Engineer: The target is a YiiX/YebB-like N1pC/P60 family cysteine hydrolase from Lactococcus: MIAITNRGISGSWHAGIVAPQYPKVTAESSPNTNGVRFQSNFEGRGKVGKYNVWQTGVKSTSVSQDWHAGHWAGRQAGKPYNFNFYRTNNRNSFYCSQLVWAAYMDVAKVNLNTSAYDIPGARAIHPSELLYNNKVQLIYRAK

The starting antibody Fv is: VH: QVQLVQSGAEVKKPGSSVKVSCKASGGSLKNYIVSWVRQAPGQGLEWMGGIVFVGGITNYAQKFQGRVTITADESTSTAYMELSSLRSEDTAVYYCARKSFLEHYFLFWGQGTLVTVSS VL: DIQMTQSPSSLSASVGDRVTITCRASQSINELLNWYQQKPGKAPKLLIYAADLLQSGVPSRFSGSGSGTDFTLTISSLQPEDFATYYCQQAYKYPPTFGQGTKVEIK

Backbone model:
């Protein structure tokens, strides 16, 4: 499961992936955590109510692939945050949506990138691309 | 409070270049993209391009590709926009605006820099 | 590039009027539409993002609606400080593009 929020007043988007290493956690990367960590209560860390929290699933992946993608993302815990948003092939550092994209690319060869924020010769994965994407389906939305 | 302070108004001749600065105060540009948006007199807003402040990756609107250069100086928290081969239709107010990569909107804007291109 | 078309280009209204401005995208942009207010000599000010979310400090008389290609900004009871030009902007993909603007003038 992919978790996405637009975080409210500042309008910053964020994303994570449900990780099977521990009960009820997500693997997430943030400047505030200096990179990839397990986090709990994704729904409550956004400004829930006024601001949206979504959970999406990839249409083409099996339950096993979803589990392995989440597990893969959890194995990146401790890696630093990636501030170079167009260096998405980097596996030594991650920004939030890059971590999710990389998990599905490496585990299932599903490319969740869209052209929305791409430039010639480089891709960027905005968290909204994990929601507004014909390869995913909405599972749950909290508002 | 973050403020974006731009360089002052300029009068230029056709065929010359202009370089406008945009300095952040009260905050850092490290996690941000700085965009340049212009507005001709009586006209709407037009995005010209932007730069990811760390790493210096740029993206330009096709209309300005080849004439615009956007750069960043991390040590001074300053972004620059240079427009070359100026024409009279380049007369406009030039704004810088900051957003996080993770934001879909421009919340913090500079005060604008009027560039007048006249013979 | 995604073209954004606003309607009307200008309007005259009185204090207390309900004002509606529309914005149409040349293709679906989901909910990724912003509204800005601009007064003469000033930079644009963000009012609404994600089609219907009010920016902090924006009065509740402003509201937004729409998804896909058709969007609306509504001012429920126009105030003297609301006479300005309003722009929509799509945030769905690069390049960000703006509507041509709607000037709201006092009648």
């Amino acid at each position: 499961m992919i978790a996405i929020t637009n975080r409210g007043i500042s309008g910053s988007w964020h994303a994570g992936i449900v990780a099977p290493q521990y009960p009820k956690v997500t693997a997430e990367s943030s400047p505030n955590t200096n990179g990839v960590r397990f986090q709990s209560n994704f729904e409550g860390r956004g400004k829930v109510g006024k601001y949206n929290v979504w959970q999406t699933g990839v249409k083409s992946t099996s339950v096993s692939q979803d589990w392995h993608a989440g597990h893969w993302a959890g194995r990146q815990a401790g890696k630093p945050y990636n501030f170079n948003f167009y260096r998405t092939n980097n596996r030594n550092s991650f920004y939030c949506s890059q971590l999710v994209w990389a998990a599905y690319m490496d585990v299932a060869k599903v490319n969740l990138n869209t052209s929305a924020y791409d430039i010639p010769g480089a891709r960027a994965i905005h968290p909204s691309e994990l929601l507004y994407n014909n390869k995913v389906q909405l599972i749950y939305r909290a508002k | 409070q973050v403020q974006l302070v731009q360089s002052g108004a300029e009068v230029k001749k056709p065929g010359s270049s202009v370089k406008v600065s945009c300095k952040a105060s009260g905050g850092s540009l490290k996690n941000y993209i700085v965009s340049w948006v212009r507005q001709a007199p009586g006209q709407g807003l037009e995005w010209m391009g932007g730069i990811v402040f760390v790493g210096g990756i740029t993206n330009y609107a096709q209309k300005f590709q080849g004439r615009v250069t956007i750069t960043a100086d991390e040590s001074t928290s300053t972004a620059y926009m240079e427009l070359s081969s100026l024409r009279s239709e380049d007369t406009a107010v030039y704004y810088c605006a900051r957003k996080s990569f993770l934001e879909h909107y421009f919340l913090f804007w500079g005060q604008g820099t009027l560039v007048t291109v006249s013979s | 590039d995604i073209q954004m078309t606003q309607s009307p280009s200008s309007l005259s209204a009185s204090v207390g009027d309900r004002v509606t401005i529309t914005c149409r995208a040349s293709q679906s942009i989901n909910e990724l539409l912003n509204w800005y207010q601009q007064k003469p000599g000033k930079a644009p000010k963000l009012l609404i993002y994600a089609a219907d979310l009010l920016q902090s400090g924006v009065p509740s008389r402003f509201s937004g609606s729409g998804s896909g290609t058709d969007f609306t900004l509504t001012i429920s009871s126009l105030q003297p400080e609301d006479f300005a030009t309003y722009y929509c902007q799509q945030a769905y993909k690069y390049p960000p593009t703006f509507g041509q603007g709607t000037k709201v003038e006092i009648k």

Analyst: Every structure here is predicted, and every verdict on binding is computed from those structures rather than measured.

Engineer: Numbering each chain sequentially, with H: and L: for the antibody's heavy and light chains and no prefix for the target, what do H:Y105→T and L:Q55→H do together?

Analyst: The variant comes out level in the prediction, so the starting design remains the parent sequence. In CDR-H3, H:Y105 lies against G11 and hydrogen-bonds to the backbone of S10 and G11, whereas the shorter threonine only grazes S10. In CDR-L2, L:Q55 has no lasting contact and the histidine just reaches I9. L:Y49 also gains contact with G8, which may offset some of the loss.

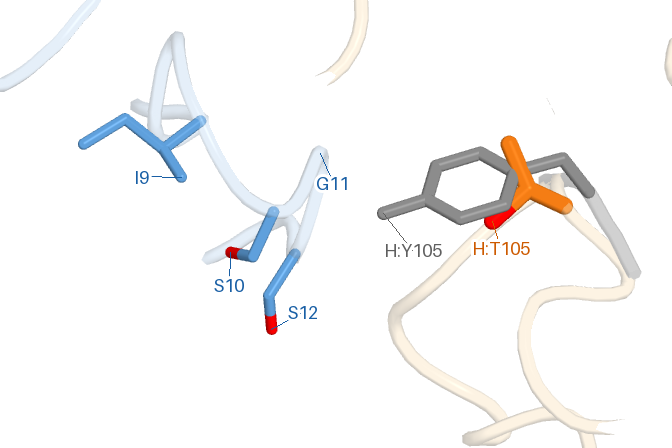
H:Y105→T is shown beside I9, S10, G11 and S12, with the old side chain gray, the new one orange and target residues blue. In every panel, a dashed line is a polar contact in that particular model; only those that persist from model to model count as bonds in the text.

Engineer: What about L:E31→S, in CDR-L1?

Analyst: It comes out behind in the prediction and is dropped. The glutamate hydrogen-bonds to Y132, which serine hardly reaches. A carboxylate is a good partner for a tyrosine hydroxyl, and a new hydrogen bond from H:E103 to S12 apparently does not make up for losing it.

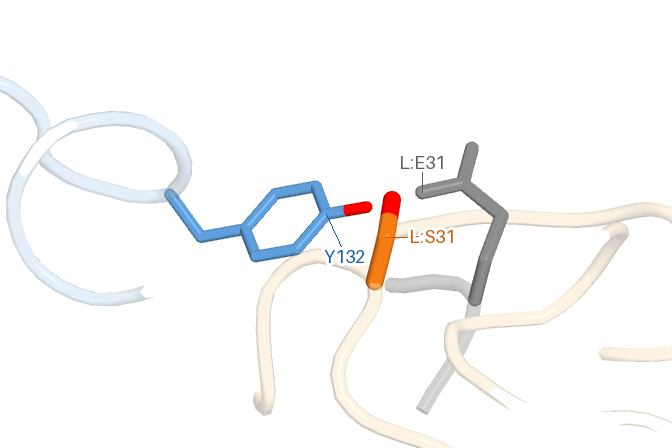
L:E31→S is shown with target residue Y132.

Engineer: How does H:G55→A fare in CDR-H2?

Analyst: The prediction puts it behind, so the glycine stays. Either residue only brushes N84, but with alanine, nearby H:V52 loses its contact with F85. Glycine may permit a loop shape that holds that valine against the aromatic ring.

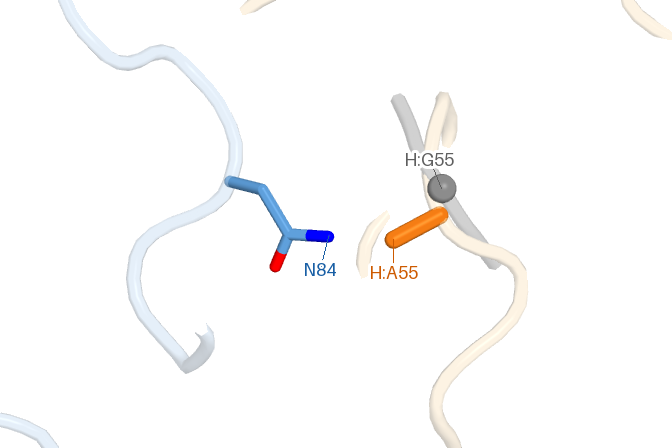
H:G55→A appears next to target residue N84.

Engineer: And L:Y92→R, in CDR-L3?

Analyst: This variant comes out ahead in the prediction and becomes the parent sequence. The tyrosine only skims A116 and Y117; arginine does the same and adds a faint touch on Y132, while L:Y49 loses its packing against G11. These contacts do not explain the gain.

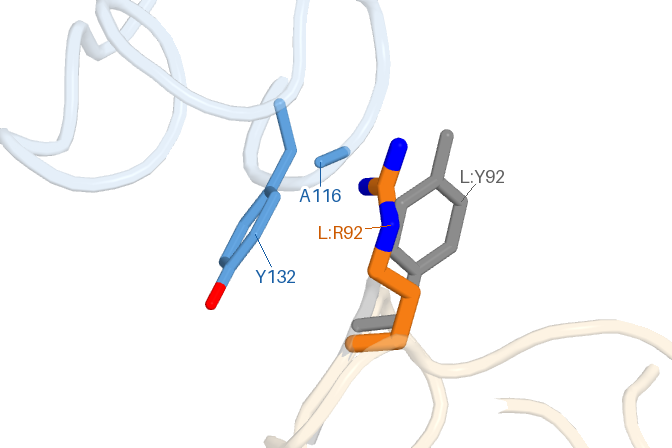
L:Y92→R is drawn with target residues A116 and Y132.

Engineer: With that arginine in place, what does H:N31→F do?

Analyst: It makes no real difference to the prediction and is not kept. The CDR-H1 asparagine already rests on F83. Phenylalanine holds that contact and extends to the target's P31, but the extra nonpolar surface brings no evident benefit here.

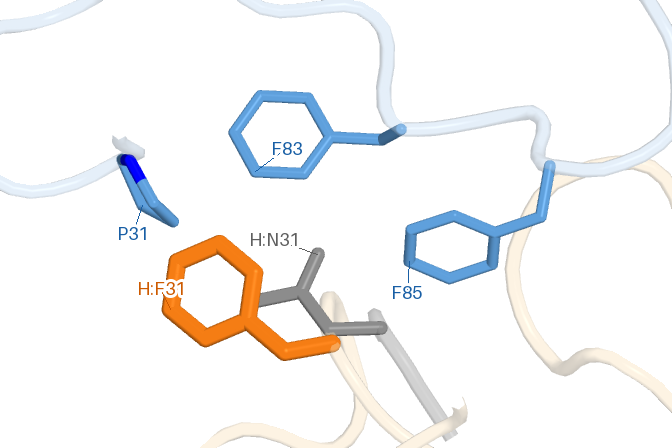
H:N31→F is shown among target residues P31, F83 and F85.

Engineer: Suppose CDR-H3 takes both H:L102→F and H:H104→F.

Analyst: The pair ties with the parent sequence, which stays as it is. H:L102 pairs backbone to backbone with W13, makes a backbone hydrogen bond to H126, and sits against C96 and P127. Phenylalanine loses the bond to H126 but keeps the rest and adds F85 and Y95. At H:104, the new ring still lies against W13, Y117 and H126 and now packs against S128, but cannot make histidine's hydrogen bonds to Y117, H126 and S128. Added packing may balance the lost polar contacts.

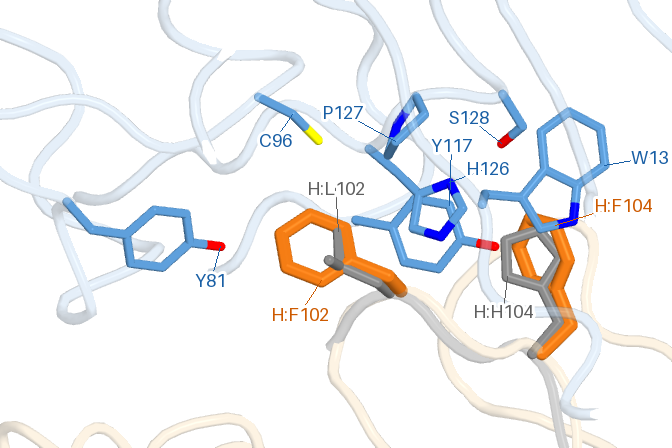
H:L102→F and H:H104→F are shown with target residues W13, Y81, C96, Y117, H126, P127 and S128.

Engineer: Where does L:L53→M land?

Analyst: About even in the prediction, so leucine is retained. This CDR-L2 residue leans on K50, while the more flexible methionine only grazes G49 and K50. That packing seems to contribute little.

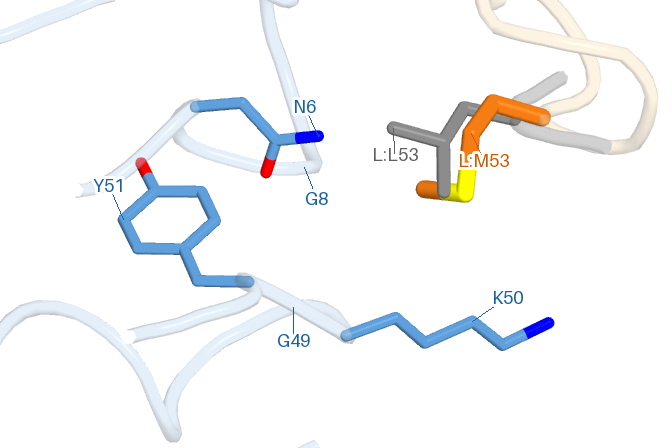
L:L53→M appears with target residues N6, G8, G49, K50 and Y51.

Engineer: What happens with H:F101→W plus H:L102→G?

Analyst: The variant is neither ahead nor behind, and neither mutation is carried forward. H:F101 nestles among F85, Y95, A124, I125 and H126. Tryptophan keeps those neighbors, reaches Y117 and hydrogen-bonds to the backbone of I125. Glycine gives up leucine's packing against C96 and P127 but preserves the backbone bonds to W13 and H126, which need no side chain. H:H104 also loses its hydrogen bond to Y117, so gains and losses may cancel.

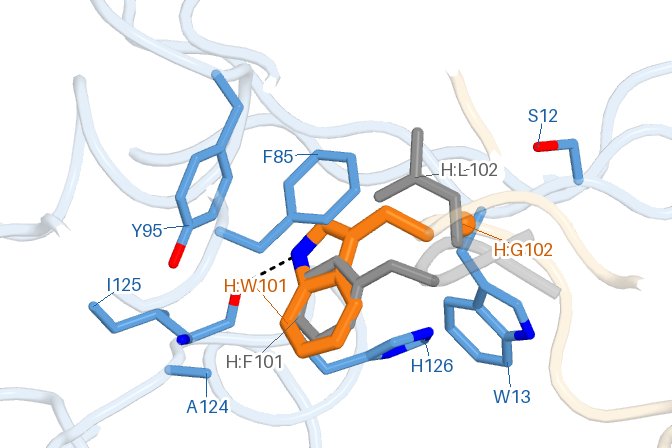
H:F101→W and H:L102→G are drawn with target residues S12, W13, F85, Y95, A124, I125 and H126.

Engineer: How about H:V52→I together with L:L32→K?

Analyst: That comes out far behind in the prediction and is discarded. In the parent sequence, H:V52 contacts Y86, and L:L32 lies against W13 and Y132. The variant cannot be placed reliably on the target, so its contacts are unknown. Lysine may bury a charge between aromatic rings, or isoleucine may crowd its site, but the effects cannot be separated.

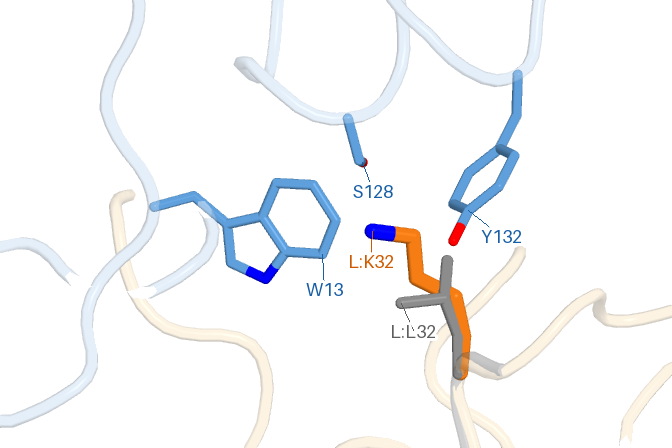
L:L32→K is shown near W13, S128 and Y132, with the variant overlaid on the pose of the parent sequence.

Engineer: What do H:Y105→H and L:N30→H give?

Analyst: Together they come out ahead in the prediction, and both enter the parent sequence. H:Y105 has only a glancing contact with G11 by this stage, and the smaller histidine ring settles against it. At L:30, histidine rests on Y132 as asparagine does. Elsewhere, L:E31 gains packing against Y132, L:Y49 returns to G11, and the backbone of L:R92 hydrogen-bonds to Y117. The fit seems closer in several places, though neither mutation can be credited alone.

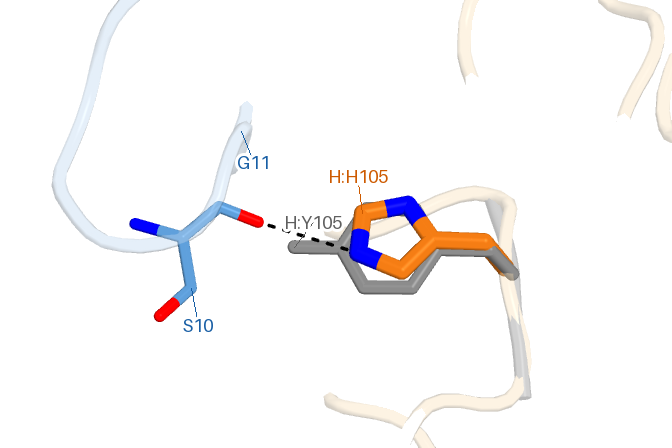
H:Y105→H is shown beside target residues S10 and G11.

Engineer: From there, what about H:L102→T with L:E31→D?

Analyst: The prediction places this variant ahead, making it the new parent sequence. Threonine gives up leucine's contact with C96, keeps P127 and the backbone bonds to W13 and H126, and adds a side-chain hydrogen bond to the backbone of W13. Aspartate retains the hydrogen bond to Y132 without glutamate's packing, and the L:R92 backbone bond to Y117 disappears. A hydroxyl that meets a target backbone group is a plausible source of the gain, but aspartate may contribute too.

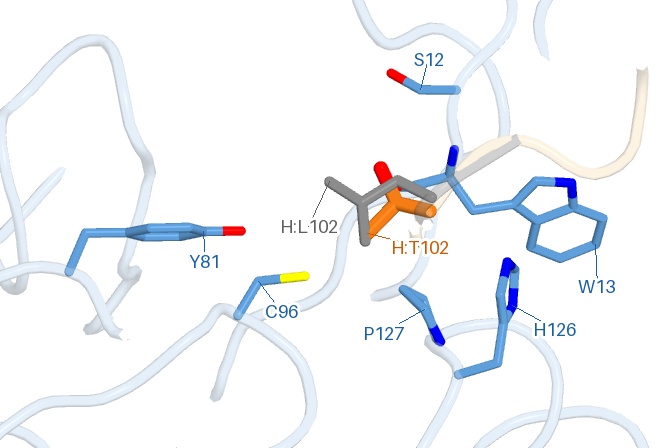
H:L102→T appears among target residues S12, W13, Y81, C96, H126 and P127.

Engineer: And if that aspartate changes again, as L:D31→F?

Analyst: It falls far behind in the prediction, so aspartate stays. Phenylalanine lies against W13, W54 and Y132, but cannot form the hydrogen bond to Y132. Taken with the serine result, this suggests that the position needs an acidic hydrogen-bond partner more than added contact area.

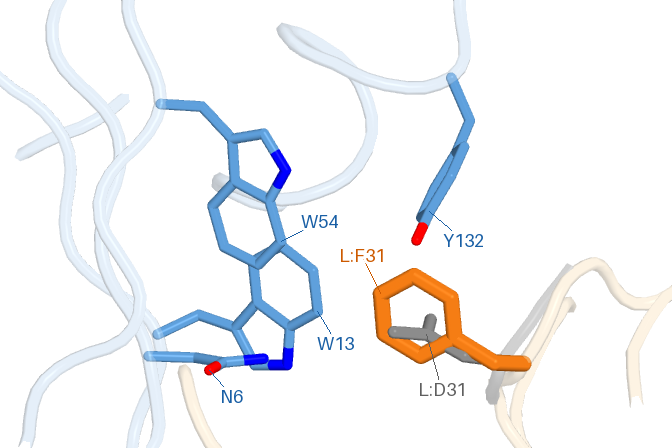
L:D31→F is drawn with target residues N6, W13, W54 and Y132.

Engineer: What does the framework mutation L:Y49→H do?

Analyst: The prediction is essentially unchanged, and so the tyrosine remains. Either ring lies against G11, and with histidine, L:L53 picks up a contact with Y51. Glycine leaves its backbone exposed, and either flat side chain seems able to cover it.

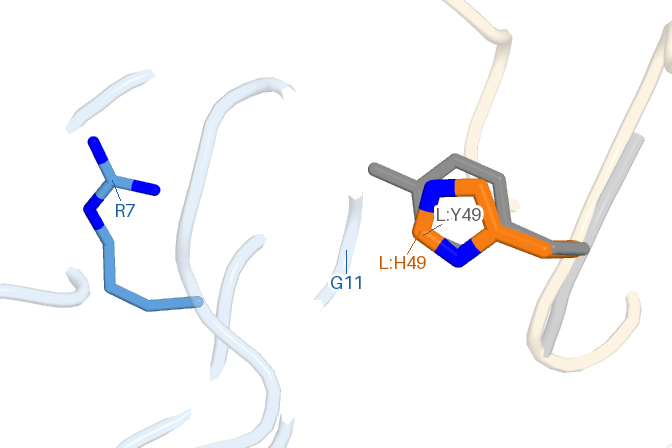
L:Y49→H is shown near target residues R7 and G11.

Engineer: How do H:I57→P and H:H104→K compare with the parent sequence?

Analyst: They come out behind in the prediction and are left out. Proline in CDR-H2 keeps isoleucine's contact with Y86 and adds I119. Lysine still lies along W13, Y117 and H126 and bonds to Y117, but loses histidine's hydrogen bonds to H126 and S128 and its packing against S128. The backbone bond from H:F101 to H126 goes too. Since the earlier variant with phenylalanine at H:104 holds level, a ring may suit this site better than a flexible, charged chain, though proline could also be responsible.

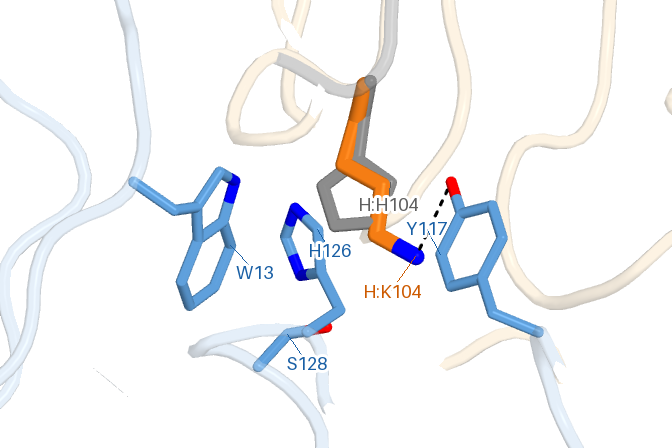
H:H104→K appears with target residues W13, Y117, H126 and S128.

Engineer: What comes of pairing L:H30→M with L:L53→D?

Analyst: A draw in the prediction, with neither mutation kept. Methionine takes over histidine's contact with Y132. L:L53, which now only brushes N6, becomes an aspartate that forms a salt bridge with R7, while L:L32 loses contact with W13. The charge pair may be worth little once the cost of shedding water is paid, or the lost packing may offset it.

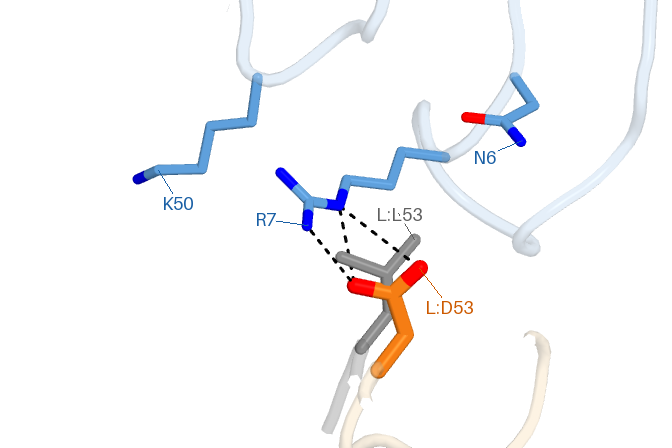
L:L53→D is shown with target residues N6, R7 and K50.

Engineer: And H:K30→W alongside L:Y49→W?

Analyst: The variant comes out level, leaving the parent sequence in place. At H:30, tryptophan rests on F83 just as lysine does. At L:49, it keeps tyrosine's contact with G11 and spreads to N6 and Y51. H:I57 gains I119 and L:L53 gains Y51, but H:H105 loses a hydrogen bond to the backbone of S10. Wider coverage again brings no clear predicted advantage.

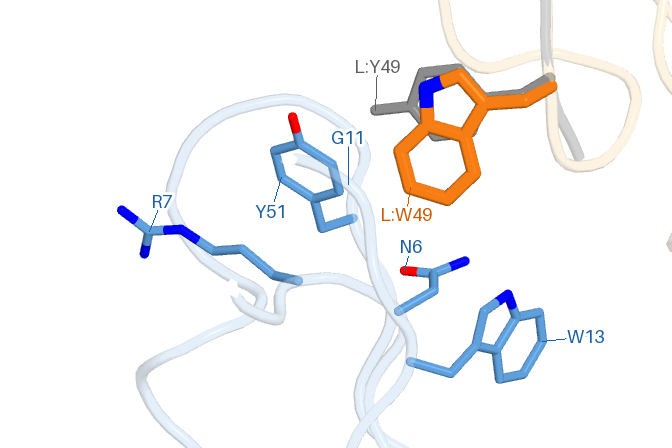
L:Y49→W is drawn among target residues N6, R7, G11, W13 and Y51.

Engineer: Which design stands best overall?

Analyst: The one carrying H:L102→T, H:Y105→H, L:N30→H, L:E31→D and L:Y92→R. It comes out far ahead of the starting design in the prediction, with a confidently modelled interface. Its sequence is: VH: QVQLVQSGAEVKKPGSSVKVSCKASGGSLKNYIVSWVRQAPGQGLEWMGGIVFVGGITNYAQKFQGRVTITADESTSTAYMELSSLRSEDTAVYYCARKSFTEHHFLFWGQGTLVTVSS VL: DIQMTQSPSSLSASVGDRVTITCRASQSIHDLLNWYQQKPGKAPKLLIYAADLLQSGVPSRFSGSGSGTDFTLTISSLQPEDFATYYCQQARKYPPTFGQGTKVEIK

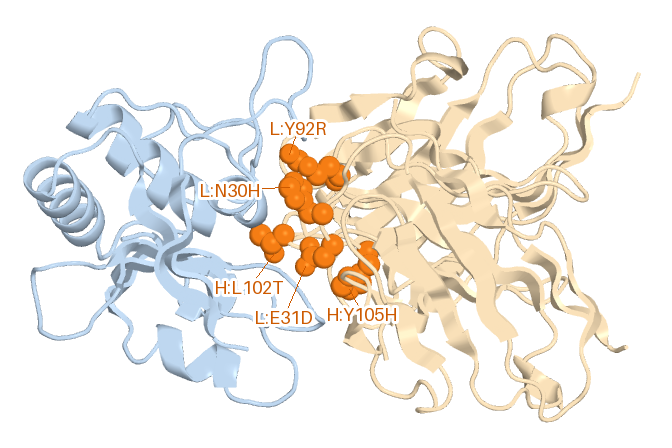
The whole final complex is shown with the target pale blue, the binder pale orange and the side chains that differ from the start as orange spheres.

Engineer: So what does this target want from a binder?

Analyst: The predictions favor an interface built around CDR-H3. An aromatic residue at H:101 fills the site lined by F85, Y95 and A124 to H126. H:102 pairs its backbone with W13 whichever tested side chain it carries, and the best design adds a threonine hydroxyl there. A ring at H:104 meets W13, Y117 and H126, and histidine at H:105 fits against S10 and G11.

On the light chain, they favor an acidic residue at L:31 to hydrogen-bond with Y132, flanked by histidine or methionine at L:30 and leucine at L:32. The CDR-L3 backbone bonds to A116 and Y117, and arginine is preferred to tyrosine at L:92 for reasons that remain unclear. In CDR-H2, nonpolar H:V52, H:V54 and H:I57 cover F83, F85 and Y86, with glycine favored over alanine at H:55.

The predictions argue against serine or phenylalanine at L:31, and against the variants that put lysine at L:32 or H:104, although each lysine comes with a second mutation. Larger aromatics at H:30, H:31 and L:49, or a salt bridge from L:53, show no clear gain in predicted binding in the combinations tried.